# Reshaping a nanobody against a Novosphingobium DUF3617 family protein

The nanobody covers a stretch of β-strands on a DUF3617 family protein from Novosphingobium, together with a neighbouring loop and helical segment. This surface mixes small polar side chains with hydrophobic patches and scattered charges.

Target sequence: MFFPLFLALAAPAAEVVPEDRMRLEGRCTYNQEVLKHRDDTVLAQCDAVALDDRENDTASIAFDLRSWDVTMLRFQGKMTGPDTMTVRQLTLRNGTRDEATGSCRIFRVEGRVSVVSCLATIRGRAYAANIDVSHNQN

Starting nanobody: EVQLVESGGGLVQAGGSLRLFCAASGFTFSSSHMAWLRQAPGKRREWVALILPDGSTNYADSVKDRFTISRDNAKNTVSLQMNSLKPEDTAIYFCARFEFPIIDLWGQGTQVTVSS

Here is the predicted structure of the unmutated complex.
Amino acid sequence: MFFPLFLALAAPAAEVVPEDRMRLEGRCTYNQEVLKHRDDTVLAQCDAVALDDRENDTASIAFDLRSWDVTMLRFQGKMTGPDTMTVRQLTLRNGTRDEATGSCRIFRVEGRVSVVSCLATIRGRAYAANIDVSHNQN
Amino acid sequence: EVQLVESGGGLVQAGGSLRLFCAASGFTFSSSHMAWLRQAPGKRREWVALILPDGSTNYADSVKDRFTISRDNAKNTVSLQMNSLKPEDTAIYFCARFEFPIIDLWGQGTQVTVSS
Repeated sequence: MFFPLFLALAAPAAEVVPEDRMRLEGRCTYNQEVLKHRDDTVLAQCDAVALDDRENDTASIAFDLRSWDVTMLRFQGKMTGPDTMTVRQLTLRNGTRDEATGSCRIFRVEGRVSVVSCLATIRGRAYAANIDVSHNQN
Repeated sequence: EVQLVESGGGLVQAGGSLRLFCAASGFTFSSSHMAWLRQAPGKRREWVALILPDGSTNYADSVKDRFTISRDNAKNTVSLQMNSLKPEDTAIYFCARFEFPIIDLWGQGTQVTVSS
């Protein structure tokens, strides 16, 4: 008696990410000039960034450390240009959410996101994140 | 040439006021993120105030409600109005620009000394 077990191959649904939502892998990096500021500016560690530009003029750029399953910094605000977000709120790793002032910028090489960089302050305390995006994203 | 030049520092008695100015040249000032930082003798540099291109501001708790950062895009200047000065405000004050991801341009600083 033969029973052919046919598992329906559900092709993994290609993740349909709207153009205003992206998740990119990379590494937060800082050159020696930037590292001089670690006493006055918190420099986030990260290996991923999530970009989310929602239709109600809200946008979010979150820097994640995926090996720890944690969002290190989440910058929230409004896009003020195609690659610029004005920051109005910052969520810290511990979940503390506070009014913030700053901005983020998206840098592209040949149309692809290459770097995402953010800086914002909460009552004069500065927080920055800069991710170099890996180009092996599929 | 890209430059930031601070002025307006000096000696002032506690409770007094002082206005610092920063003249910017050699870059598109109106789209720039500008700040004042300060460094007291023997201490780390600290953020005092930030101003965005749209005029939004943020202040350190130690100076909030006493200091006001402002910008004049027509004159390419940033200023810091300092009221109710305290001896602990004594420091070298630096004008700074952010060109992501960090501060990439500094002035030479102007000394503010507040006597008790």

Every structure here is predicted, and every binding outcome is computed from those structures rather than measured. Residues are numbered sequentially along each chain, without an antibody numbering scheme. Each mutant is compared with the parent sequence, meaning the best design so far, and substitutions are always in the binder.

## I103P

For I103P, the predicted binding verdict is neutral. I103 in CDR3 rests against the target's helical H37, which proline only grazes. Binder W106 gains a hydrogen bond to H37 and binder W47 reaches target L119, perhaps compensating. The parent sequence stays.

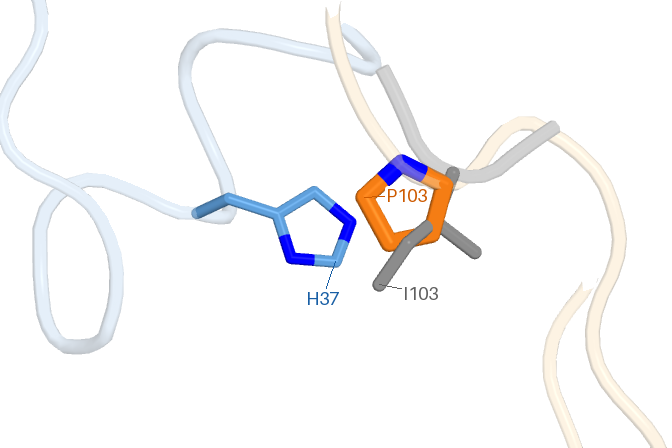
I103P beside target H37, with the old side chain gray, the new one orange and target residues blue. Each close-up shows one of several predicted models, with close polar atoms joined by dashes; the description keeps to bonds found in a majority of the models.

## F100Y

The F100Y mutant is predicted to bind more weakly than the parent sequence. F100 in CDR3 lies across target S103, R105, F107, S117 and C118. Tyrosine hydrogen-bonds to S103 but leaves F107 and C118, and the pose shifts. Binder H33 loses its hold on S103, while binder R44 and D61 approach like charges. Accommodating the hydroxyl seems to cost more than its bond returns.

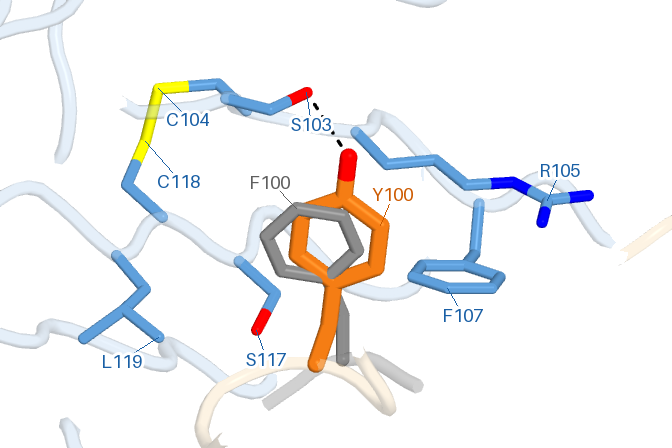
F100Y with target S103, R105, F107 and S117 to L119.

## N58Y+I103T

When N58Y+I103T enters the parent sequence, predicted binding declines sharply. N58 in CDR2 normally hydrogen-bonds to target T121 and the backbone of the adjoining loop, while I103 touches target H37. The mutant has no reliable pose. Tyrosine may be too bulky beside that loop, but the substitutions cannot be judged separately.

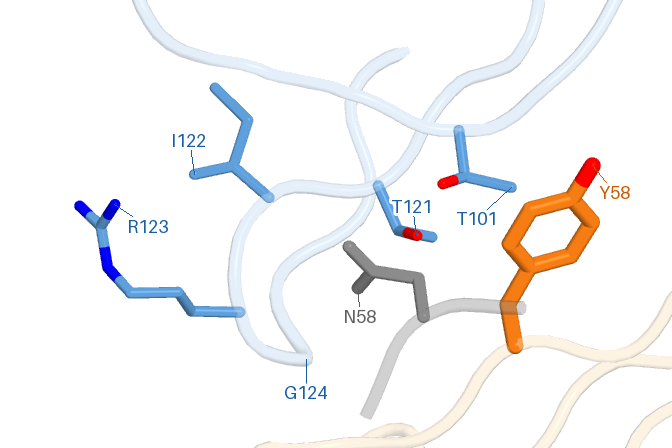
N58Y with target T101 and T121 to G124.

## I102G

I102G strengthens binding in the model. Removing this CDR3 side chain gives up most of its contact with target V34, and binder I103 leaves target H37. Meanwhile, binder P101 gains target Y30 and binder W106 gains target D40. Glycine's flexibility may let the loop settle more comfortably. I102G is carried forward.

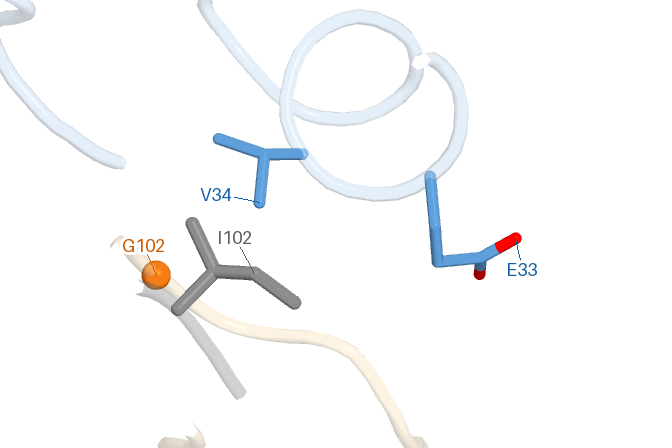
I102G beside target E33 and V34.

## H33G

The computed verdict on H33G is unfavorable. H33 in CDR1 hydrogen-bonds to target S103, whereas glycine makes no lasting contact. Here the deleted side chain appears to supply a useful polar anchor on the strand, so histidine stays.

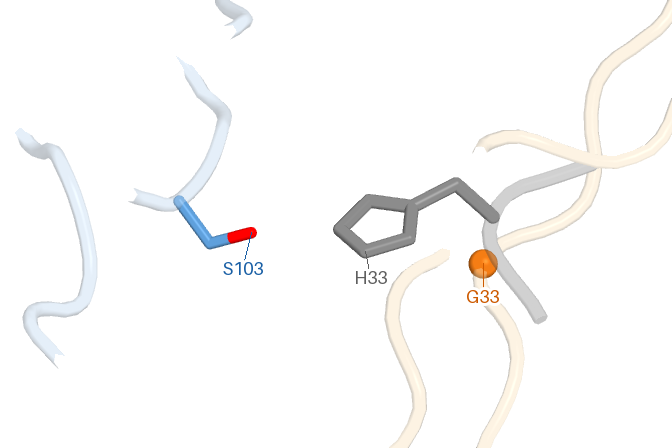
H33G beside target S103.

## N58G+F98W

N58G+F98W is expected to be a stronger binder than the parent sequence. Glycine surrenders the asparagine's hydrogen bonds to target T121, R123 and G124. In CDR3, F98 contacts target L119, and the larger tryptophan extends that contact to A120, T121 and A126. Broader hydrophobic coverage could outweigh the lost bonds, though neither substitution is tested alone. Both join the parent sequence.

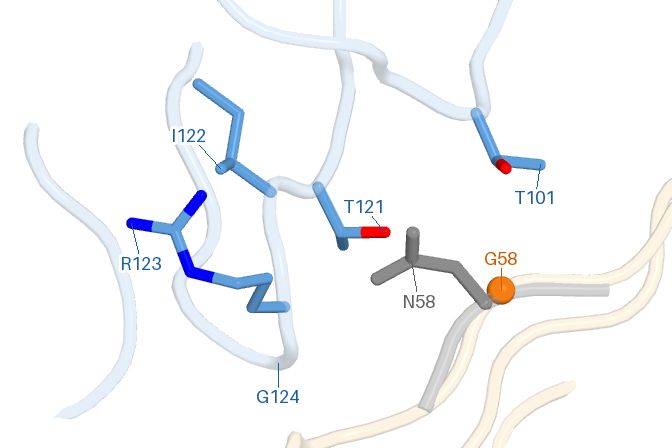
N58G with target T101 and T121 to G124.

## T57L

With T57L introduced, modelled binding holds steady. This CDR2 position hydrogen-bonds to target T101 through its backbone, which leucine does equally well. A new bond from binder D54 to target T86 brings no clear benefit, and threonine stays.

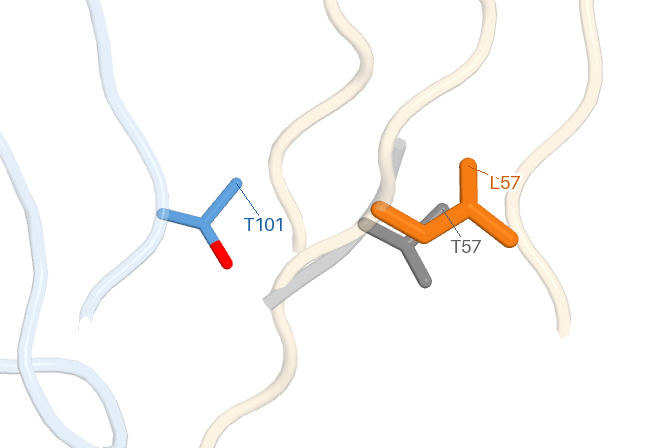
T57L beside target T101.

## D54L+F100V

D54L+F100V greatly weakens predicted binding. In the parent sequence, D54 in CDR2 only brushes target T86, while F100 covers target S103 to R105, S117 and C118. Losing the ring is a plausible cause, but without a dependable pose for the mutant, an effect of leucine cannot be excluded.

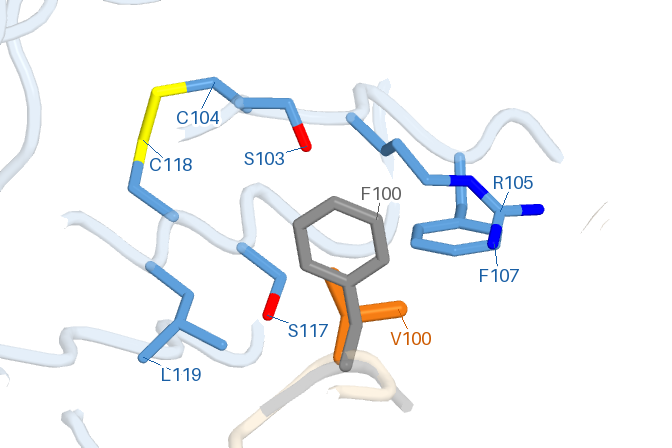
F100V with target S103 to R105, F107 and S117 to L119.

## T57E+I103M

For T57E+I103M, the model's verdict is unfavorable. Glutamate keeps the backbone bond to target T101. Isoleucine, by now only grazing target E33, gives way to a methionine that lightly touches E33, V34 and T41. Binder R45 even gains a bond to target H37, so the contacts do not explain the decline.

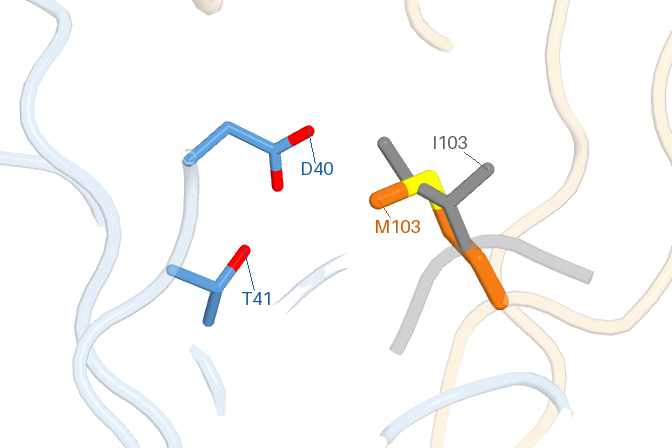
I103M near target D40 and T41.

## F100D+P101Y

F100D+P101Y is predicted to be a far weaker binder than the parent sequence. F100 lies on the target strands, and its CDR3 neighbour P101 fits against target Y30, V34 and N130. No convincing pose emerges for the mutant. Burying a carboxylate or replacing a compact, rigid ring with a bulky one could each be costly.

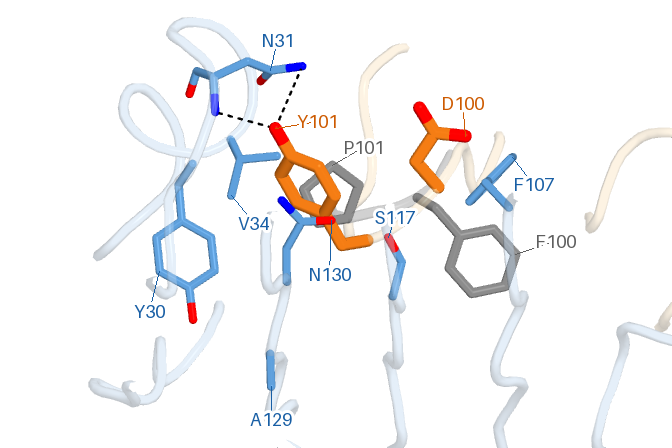
F100D+P101Y with target Y30, V34, F107, S117 and N130.

## L52R+Y59E

When L52R+Y59E is introduced into CDR2, computed binding falls steeply. Arginine trades leucine's packing on target T101 and G102 for hydrogen bonds to the G102 backbone and S103. Glutamate loses tyrosine's faint contact with target R123 and G124. Binder T57 also loses its bond to T101, and binder W47 its bond to the backbone of target D40. The new bonds apparently cannot offset this wider disturbance.

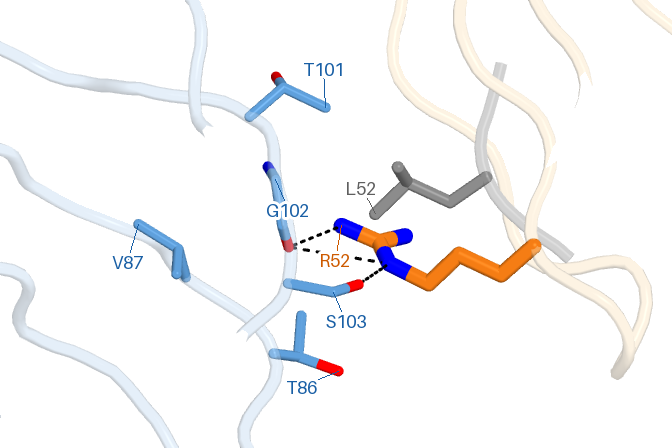
L52R with target T86 and T101 to S103.

## G58N+F100V

G58N+F100V weakens binding substantially in the prediction. Asparagine recovers its bonds to target T121, R123 and G124. Valine touches target S117 to L119 but abandons S103 to R105, and binder P101 loses target V34. Both mutants containing F100V fare badly, which casts suspicion on valine without isolating it.

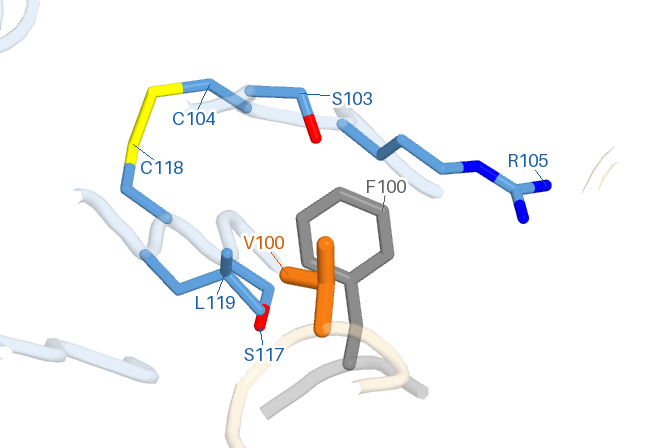
F100V with target S103 to R105 and S117 to L119.

## L52N

The predicted verdict on L52N is unfavorable. Leucine packs against target T101 and G102, while asparagine merely skims T86, G102 and S103. As the arginine mutant also suggests, this flat patch seems to suit a nonpolar side chain better than a polar one.

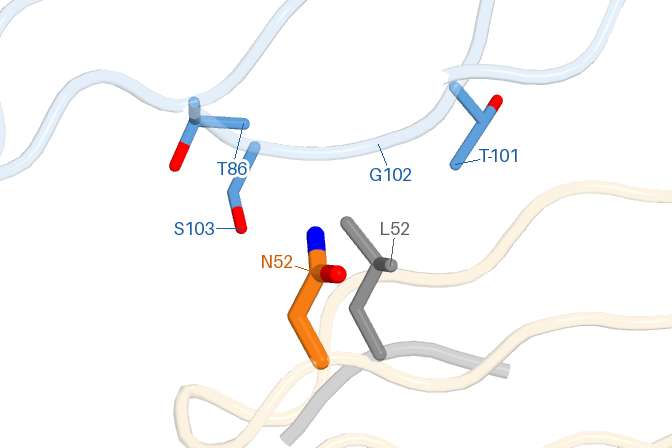
L52N with target T86 and T101 to S103.

## D54S+P101N

D54S+P101N is modelled as a much weaker binder than the parent sequence, with no trustworthy pose. D54 has little contact to lose at target T86, whereas P101 nestles among target Y30, V34 and N130. Proline's loss is the likelier cause, although both mutants that replace it carry another substitution.

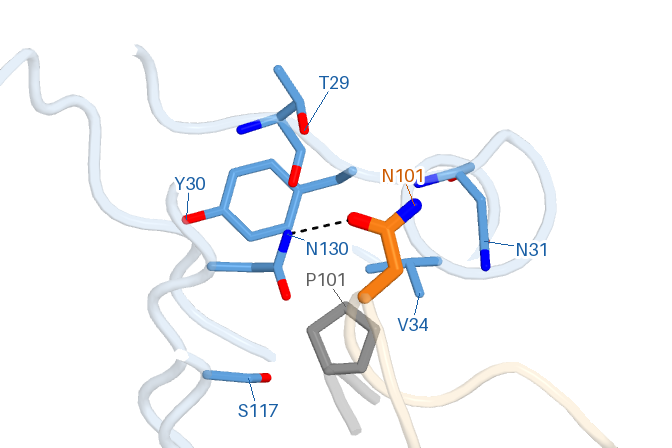
P101N with target Y30, V34, S117 and N130.

## L50H

With L50H in the parent sequence, predicted binding declines. L50 in CDR2 rests on target T101. Histidine keeps that contact and adds packing and a hydrogen bond to target T121. The contacts alone do not account for the result; partly burying a polar ring may carry a penalty.

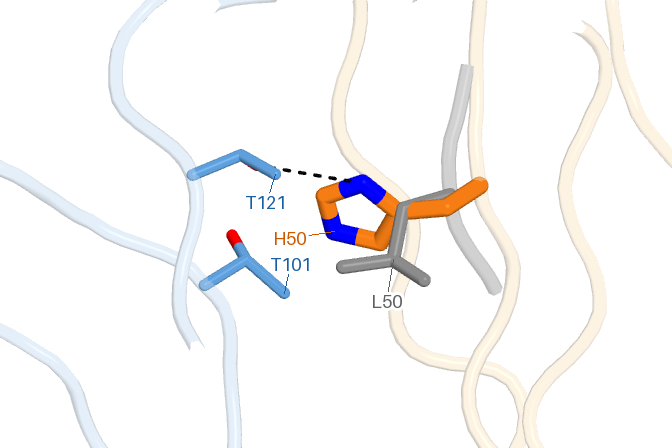
L50H beside target T101 and T121.

## L50G+T57E

L50G+T57E weakens computed binding. Glycine loses the packing on target T101, while glutamate preserves the backbone bond there. Binder W47 lets go of target A126 and the D40 backbone. Leucine may help support this region, but T57E also appears in another weaker mutant and could share the blame.

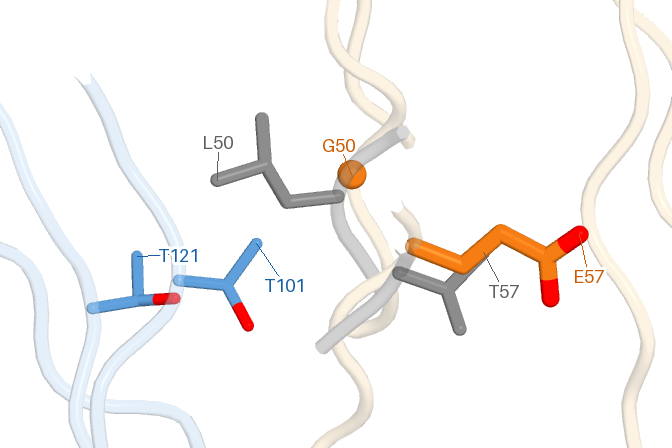
L50G+T57E with target T101 and T121.

## F100P

For F100P, the predicted verdict is strongly favorable. Proline gives up phenylalanine's contacts with target C104 and R105, keeps S103, S117 and C118, and adds a backbone hydrogen bond to S117. Binder W47 gains a bond to target D40 and packing on L119, and binder R45 bonds to target H37. Proline may hold CDR3 in a shape that fits the strands, a constraint tyrosine, valine and aspartate cannot supply. F100P is carried forward.

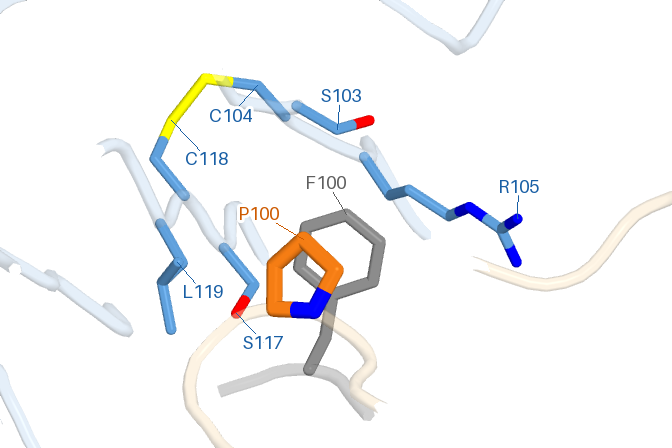
F100P with target S103 to R105 and S117 to L119.

## The resulting design

The best design carries N58G+F98W+F100P+I102G. It is predicted to bind far better than the starting nanobody, with a confidently modelled interface.

Final nanobody: EVQLVESGGGLVQAGGSLRLFCAASGFTFSSSHMAWLRQAPGKRREWVALILPDGSTGYADSVKDRFTISRDNAKNTVSLQMNSLKPEDTAIYFCARWEPPGIDLWGQGTQVTVSS

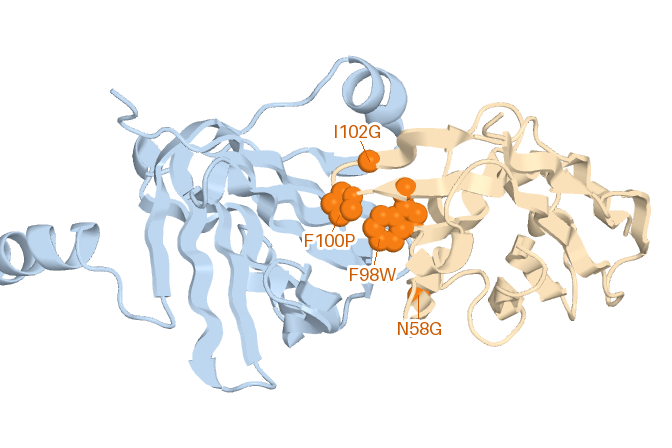
The final complex, with the target pale blue, the binder pale orange and side chains that differ from the start as orange spheres.

## What this target wants from a binder

The predictions favor a compact, shaped CDR3. Binder P100 sits on target S103, S117 and C118, binder P101 meets Y30, V34 and N130, and glycine follows at 102. Binder W98, gained together with G58, ends up covering target G102, S103 and L119. Nearby, the models favor histidine at binder position 33 for bonding to target S103, and leucines at 50 and 52 over target T101. Position 57 works through its backbone and tolerates leucine.

Other contacts are present in the final model but untested by substitution. Framework W47 spans target D40, L119, T121 and A126, and binder W106 holds target H37. Binder R45, D61 and E99 form salt bridges with target D40, R123 and R105, respectively.

The predictions argue against polar replacements for the two leucines, removing the H33 side chain, and tyrosine at 100. Paired substitutions suggest more tentatively avoiding valine or aspartate at 100, glutamate at 57, tyrosine at 58 and any loss of P101. On this surface, an extra hydrogen bond seems to help only when the surrounding fit survives.